The target is deoxyuridine 5'-triphosphate nucleotidohydrolase from Hamiltosporidium.

Target sequence: MTYTIKKIHHDAKVPHRQTSGSAGYDLYTCTSGKIAPETTAFIHTGILLEVPYLTLILPRSGLASKHLIDVSGEYIPPNKLQEIVVCVTNYGKEEFIYNVNDRIAQMVFTFCN

Starting nanobody, numbered sequentially rather than by an antibody scheme: QVQLVESGGGLVQAGGSLRLSCAASGFTVSTFTIGWYRQAPGKEREFVAAISSFIGSTYYADSVKGRFTISRDNAKNTVYLQMNSLKPEDTAVYYCAVDRRGSLSDPDAADYWGQGTQVTVSS

A model of the two together, with the target as the first chain:
Amino acid sequence: MTYTIKKIHHDAKVPHRQTSGSAGYDLYTCTSGKIAPETTAFIHTGILLEVPYLTLILPRSGLASKHLIDVSGEYIPPNKLQEIVVCVTNYGKEEFIYNVNDRIAQMVFTFCN
Amino acid sequence: QVQLVESGGGLVQAGGSLRLSCAASGFTVSTFTIGWYRQAPGKEREFVAAISSFIGSTYYADSVKGRFTISRDNAKNTVYLQMNSLKPEDTAVYYCAVDRRGSLSDPDAADYWGQGTQVTVSS
Repeated sequence: MTYTIKKIHHDAKVPHRQTSGSAGYDLYTCTSGKIAPETTAFIHTGILLEVPYLTLILPRSGLASKHLIDVSGEYIPPNKLQEIVVCVTNYGKEEFIYNVNDRIAQMVFTFCN
Repeated sequence: QVQLVESGGGLVQAGGSLRLSCAASGFTVSTFTIGWYRQAPGKEREFVAAISSFIGSTYYADSVKGRFTISRDNAKNTVYLQMNSLKPEDTAVYYCAVDRRGSLSDPDAADYWGQGTQVTVSS
């Protein structure tokens, strides 16, 4: 059974649960940037993951509705070595600006039988 | 437009060396994971080596560890595969691939592939 959660960027921040009762772990950007209107960007967390769980990448509550952005829902199969990269589409008419260590998405581990 | 072009393949005797190049356009090689895969006749594509985004951590299939080295030249936007101590079983078409969503070692997840370069190792 392999558990790997590794920073591959010096500004990466390890995913963090806000409280013990939280459904998921916050994912933080390791870079800053902009997403032009009606474009899609791949936002890096700088985290390399390999865990024996199905991992879901999900929107943060509130962020997408306030900024007209969409985080693509994705999953990472168990036991796959993968960098966590968040796919974000800006449906608004203004640039969406993000800064290093902004919370851009969340991840949830699920048990596969 | 993402494009990957492999080069550097050829015929080489067992024990020899080759260096493959993967020239990328449409993206910056340091911002995505790039991998090398190979396909021998009658076999499925298999993972060979990968280099992660940013700090460039390297990962290798067990069959090539210690013989192959993946590297990246950001100025040339190019990824290399140095293949040493080549064996006849290394004979294959070698492909580079990128998955912008960060997959390592899974050929089924890759977004973009090069057209491949043939490596033939004679005994």

Every structure and outcome here is a computed prediction, and none comes from an experiment.

## Mutant 1: positions 52 and 53

With isoleucine in place of Ser52 and proline in place of Ser53, both in CDR2, the nanobody scores above the starting design. Ser52 only grazes the target, while Ser53 hydrogen-bonds to the target's Glu83. Both new side chains pack against the target's Ile8.

The price is the bonds from Ser53 and Thr33 to Glu83, plus the binder's Ser57 bond to target Lys6 and its Phe54 contact with target Cys30. Covering the greasy Ile8 probably outweighs these losses, though neither swap can be credited alone. This becomes the working design.

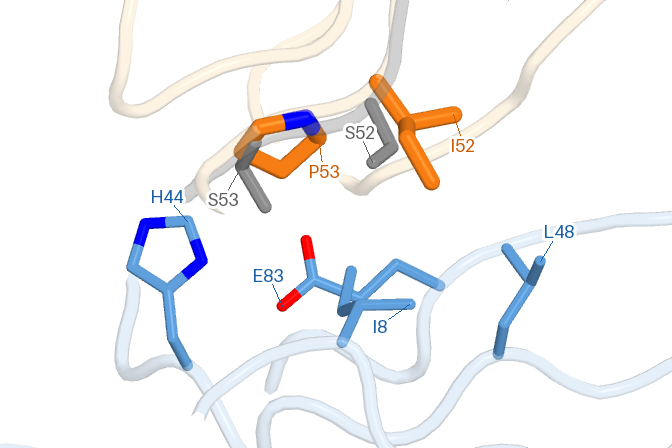
Isoleucine in place of Ser52 and proline in place of Ser53 near target Ile8 and Glu83, with old side chains gray, new ones orange and target residues blue. Only one of the repeated predictions is pictured each time, with dashes for its possible hydrogen bonds; the text counts only contacts that most of the models share.

## Mutant 2: position 57

Aspartate in place of Ser57 in CDR2 scores above the working design. The serine now hardly reaches the target's Lys6, whereas aspartate forms a salt bridge with it. This is the only swap, so the gain belongs to it, most likely through that pairing of opposite charges. Asp57 is kept.

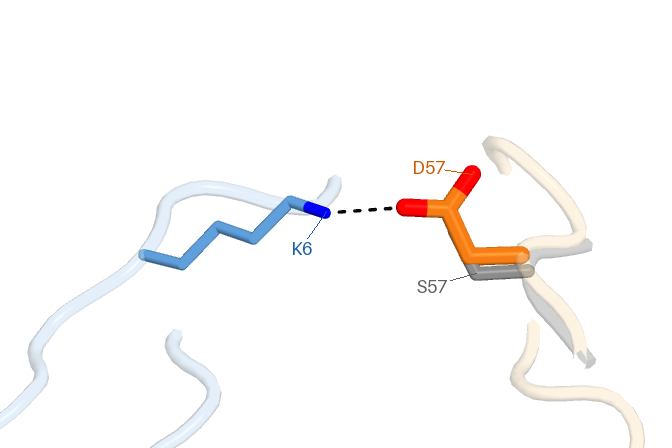
Aspartate in place of Ser57, beside target Lys6.

## Mutant 3: positions 100, 101 and 103

This CDR3 mutant has serine in place of Arg100, glycine in place of Arg101 and glutamate in place of Ser103. It scores far below the working design and has no reliable predicted pose.

In the working design, both arginines lie against the target's Phe42. Arg101 also packs against Glu74 and Cys87, forms a salt bridge with Glu74 and makes a backbone hydrogen bond to Gln82. Ser103 only brushes Gln82. Removing two long, well-engaged side chains is the likeliest cause, and the swaps are dropped.

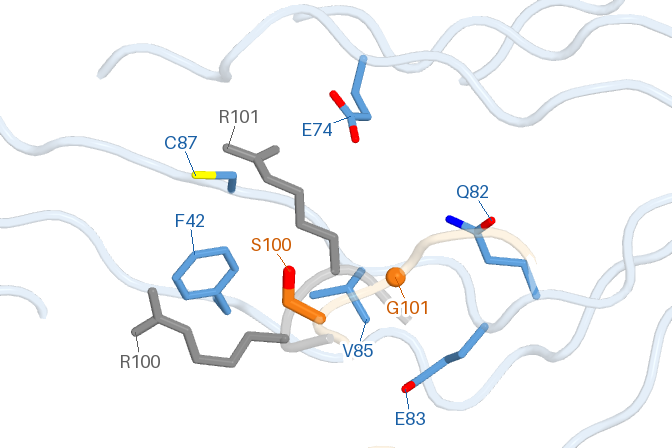
Serine in place of Arg100 and glycine in place of Arg101, overlaid on the earlier pose near target Phe42 and Glu74.

## Mutant 4: positions 53, 54 and 101

Tyrosine in place of Pro53, threonine in place of Phe54 and valine in place of Arg101 together score far below the working design. No dependable pose emerges, so only the old contacts offer clues. Pro53 sits on the target's Ile8, and the Phe54 ring spans Ile8, His9 and His44. Threonine is probably too small to cover that patch, and valine cannot form the salt bridge to target Glu74. With CDR2 and CDR3 both disturbed, the blame cannot be divided.

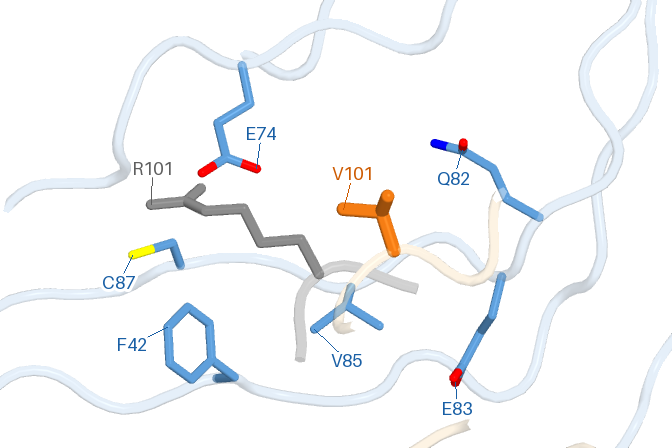
Valine in place of Arg101, with target Phe42, Glu74, Val85 and Cys87.

## Mutant 5: positions 55 and 101

With methionine in place of both Ile55 and Arg101, the mutant scores below the working design. Met55 keeps the backbone hydrogen bond and packing with the target's Ile8, and also reaches His9. Met101 still lies against the target's Phe42, Glu74 and Cys87, adds Val85 and retains the backbone bond to Gln82.

The evident loss is the salt bridge to Glu74. Methionine seems to mimic the long stem of arginine without making up for its charge, although Met55 may also contribute. Neither swap is kept.

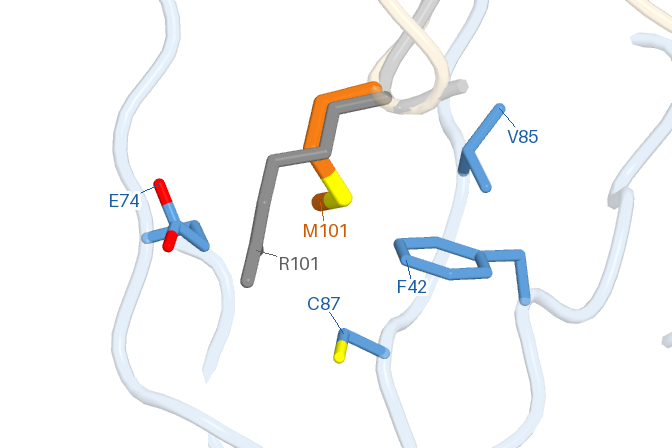
Methionine in place of Arg101, with target Phe42, Glu74, Val85 and Cys87.

## Mutant 6: positions 59 and 101

Next come arginine in place of Tyr59 and glycine in place of Arg101, a pair that scores far below the working design. The model finds no trustworthy pose. Tyr59 in CDR2 normally rests on the target's Leu81, an unpromising partner for a charged group. Glycine at 101 gives up both the side-chain packing and the salt bridge, and may also make CDR3 floppier. Either swap could be responsible.

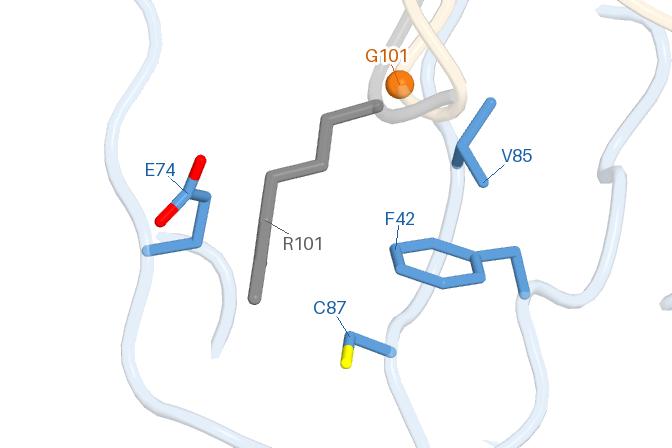
Glycine in place of Arg101, superimposed on the earlier pose near target Phe42 and Glu74.

## Mutant 7: position 54

Histidine in place of Phe54, with nothing else altered, scores far below the working design. The complex loses its well-defined pose, and this time one swap accounts for it. Histidine is aromatic too, but smaller and more polar. The patch formed by the target's Ile8, His9 and His44 apparently needs a larger, nonpolar ring, which also fits the result with threonine in mutant 4.

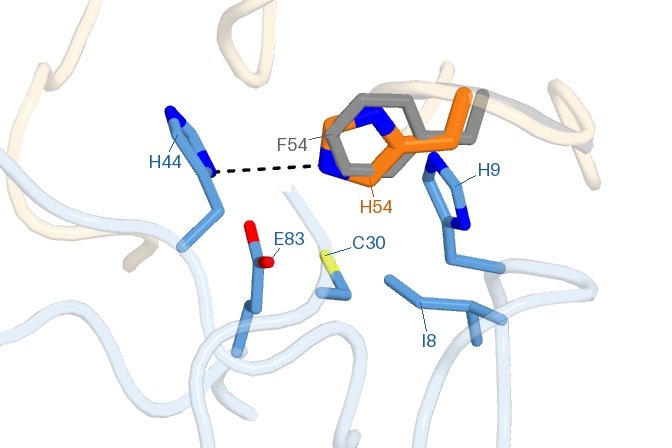
Histidine in place of Phe54, with target Ile8, His9 and His44.

## Mutant 8: positions 32, 101 and 102

This mutant carries valine in place of Phe32 and lysine in place of both Arg101 and Gly102. It scores far below the working design, with no convincing placement on the target.

Phe32 in CDR1 had packed against the target's Phe42 and His44, and Gly102 had made a backbone-to-backbone hydrogen bond with Glu83. A long side chain at 102 may crowd that close approach, and lysine at 101 keeps the charge but lacks arginine's flat end group. The three effects cannot be separated.

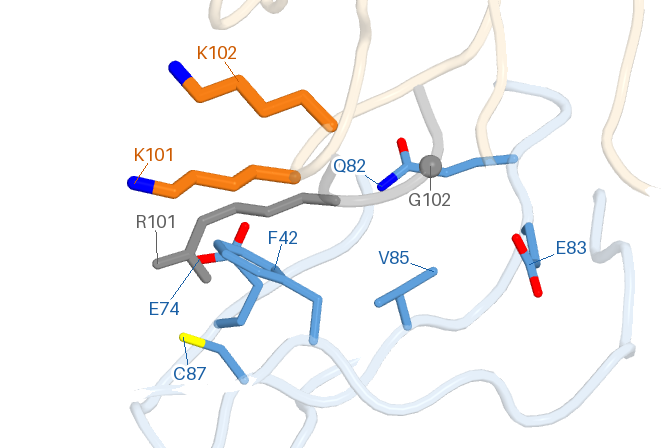
Lysine in place of Arg101 and Gly102, laid over the earlier pose near target Phe42, Glu74 and Glu83.

## Mutant 9: positions 57 and 103

Glutamate in place of Asp57 and proline in place of Ser103 score about level with the working design. Glu57 preserves the salt bridge to the target's Lys6, suggesting that either acid will do. Pro103 packs against the target's Pro77, Lys80 and Gln82, where serine made only a glancing contact.

The rest of CDR3 trades contacts. Arg101 gains target Val85 and Leu104 gains a backbone bond to Leu81, but the backbone bonds from Arg101 and Gly102 disappear, as does Leu104's packing on Gln82. Gains and losses may simply cancel, and the working design stays as it is.

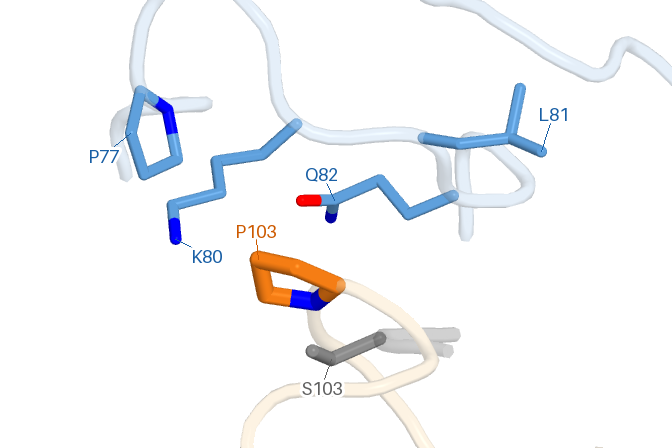
Proline in place of Ser103, with target Pro77, Lys80 and Gln82.

## Mutant 10: positions 32 and 104

Putting isoleucine in place of both Phe32 and Leu104 gives a mutant that scores above the working design. Ile32 makes no lasting contact, giving up the ring's packing against the target's Phe42 and His44. Ile104 in CDR3 stays on the target's Leu81 but, in this model, lets go of Gln82.

The contacts do not explain the gain, but they do show that an aromatic ring at 32 is dispensable here. Both swaps enter the working design.

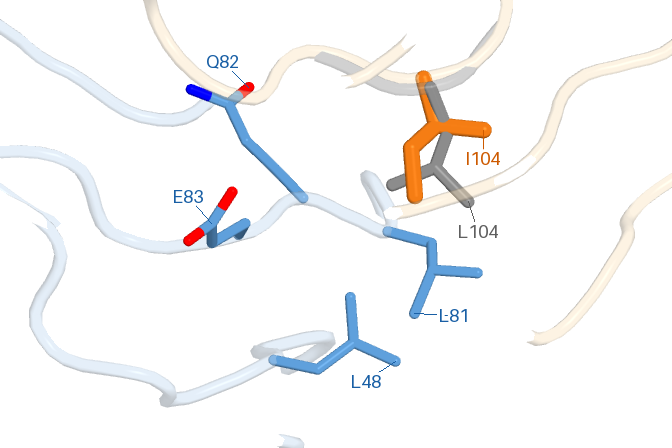
Isoleucine in place of Leu104, with target Leu81 and Gln82.

## Mutant 11: position 59

Valine in place of Tyr59 scores much the same as the working design. The shorter side chain scarcely reaches the target's Leu81. Meanwhile the binder's Ile52, Pro53 and Ser103 pick up contacts with the target's Leu48, Glu83 and Lys80, respectively, which may compensate. The ring seems optional, but with no gain from the swap, Tyr59 stays.

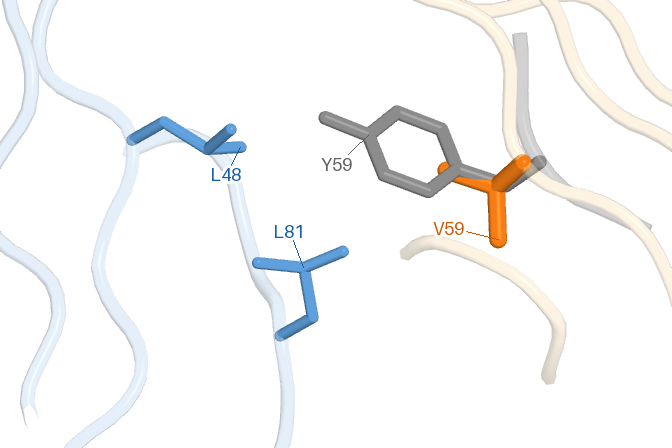
Valine in place of Tyr59, with target Leu48 and Leu81.

## Mutant 12: positions 59 and 100

With leucine in place of Tyr59 and glutamine in place of Arg100, the design scores far below the working one. Yet Leu59 still packs against the target's Leu81 and Gln100 against Phe42. New contacts even appear, including a salt bridge from the binder's Asp106 to target Lys80.

The contacts do not account for the drop. Since position 59 tolerates valine, suspicion falls on the loss of Arg100, whose positive charge could interact favorably with the Phe42 ring. That remains an inference, and both swaps are dropped.

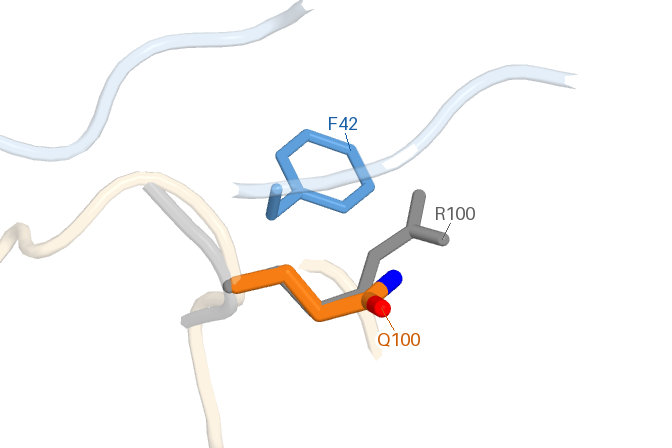
Glutamine in place of Arg100, beside target Phe42.

## Mutant 13: positions 100, 101 and 105

Glutamine in place of Arg100, glycine in place of Arg101 and leucine in place of Ser105 score far below the working design. The binding pose becomes uncertain. Ser105 had only skimmed the target's Lys80, so the likelier cause is the loss of both arginines from target Phe42, along with the salt bridge to Glu74. This echoes mutant 3.

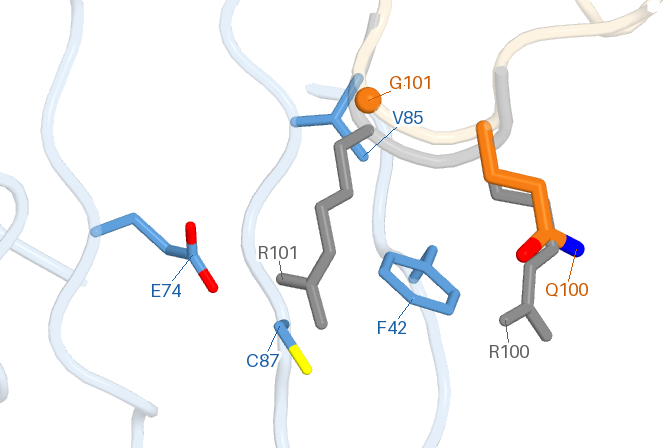
Glutamine in place of Arg100 and glycine in place of Arg101, with target Phe42 and Glu74.

## Mutant 14: positions 53, 54 and 103

Here the swaps are threonine in place of Pro53, valine in place of Phe54 and arginine in place of Ser103. The result scores far below the working design and cannot be placed with confidence. Pro53 and Ser103 touch the target only lightly at this stage, while Phe54 still covers its Ile8, His9 and His44. Valine is nonpolar but small, so the outcome fits a need for a large ring, though the other swaps may add to the damage.

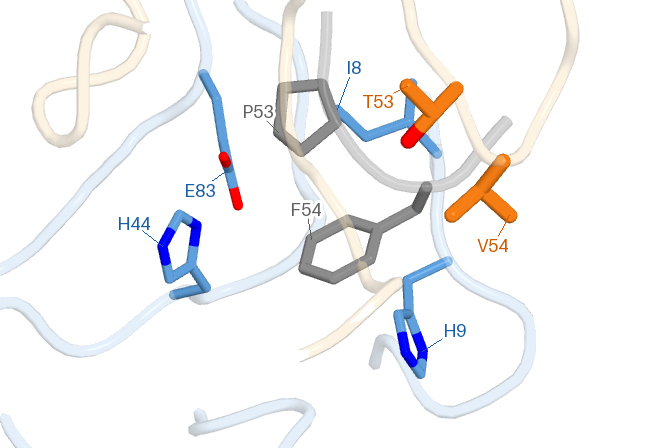
Threonine in place of Pro53 and valine in place of Phe54, with target Ile8, His9 and His44.

## Mutant 15: positions 101 and 106

Methionine in place of Arg101, paired with tyrosine in place of Asp106, scores below the working design. Asp106 had hardly met the target's Lys80, whereas tyrosine packs against it and hydrogen-bonds to Gln82. Met101 lies against the target's Phe42 and Cys87 and keeps its backbone bond to Gln82, but loses Glu74. As in mutant 5, the pose survives, and added contacts seem unable to repay the missing salt bridge. Neither swap is carried forward.

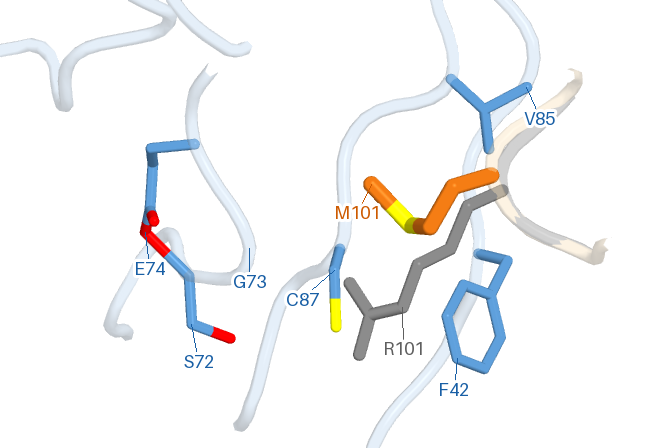
Methionine in place of Arg101, with target Phe42, Glu74 and Cys87.

## Mutant 16: positions 31, 34 and 99

Asparagine in place of Thr31, methionine in place of Ile34 and serine in place of Asp99 together score above the working design. Asn31 in CDR1 makes the same backbone hydrogen bond to the target's His44 as threonine did. Positions 34 and 99 have no stable target contact before or after. The interface offers no explanation, though an effect on loop shape is possible. All three swaps are kept.

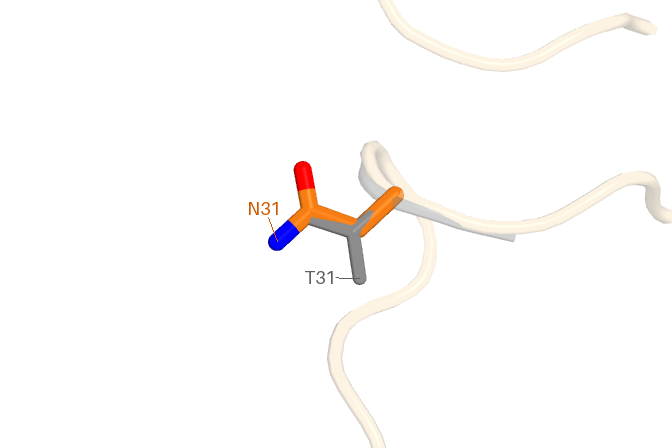
Asparagine in place of Thr31, with no target residue near enough to be drawn.

## What the predictions favor

The best design overall is mutant 16, which combines the swaps of mutants 1, 2, 10 and 16. It scores far above the starting nanobody and has a confidently predicted interface.

Final sequence: QVQLVESGGGLVQAGGSLRLSCAASGFTVSNITMGWYRQAPGKEREFVAAIIPFIGDTYYADSVKGRFTISRDNAKNTVYLQMNSLKPEDTAVYYCAVSRRGSISDPDAADYWGQGTQVTVSS

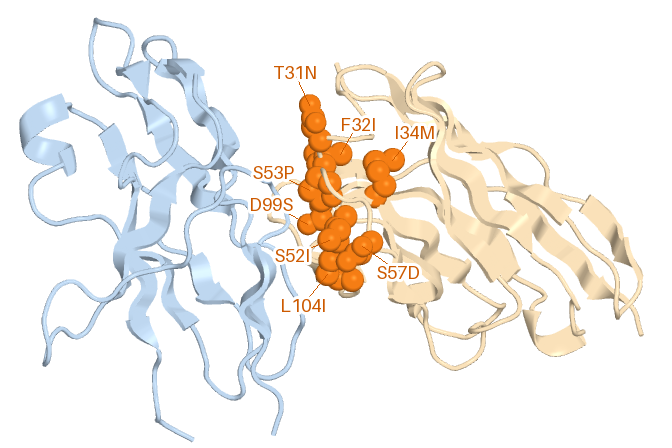
The whole final complex, with the target pale blue, the binder pale orange and side chains that differ from the start as orange spheres.

In CDR2, the predictions favor nonpolar cover for the target's Ile8, supplied by Ile52, Pro53, Phe54 and Ile55. Phe54, which also spans target His9 and His44, has the clearest requirement, since even histidine is a poor substitute. Position 57 suits an acid facing target Lys6.

In CDR3, they favor arginine at 101, long enough to pack against target Phe42 and charged to pair with Glu74. The evidence for arginine at 100 and glycine at 102 is less direct, as neither is changed alone. The target's Leu81 suits hydrophobic neighbors such as Ile104 and Tyr59, although 59 can be smaller. In CDR1, position 31 bonds through its backbone and 32 needs no ring.

The things to avoid are a smaller or more polar residue at 54, removal of either CDR3 arginine, and trading the Glu74 salt bridge for extra packing.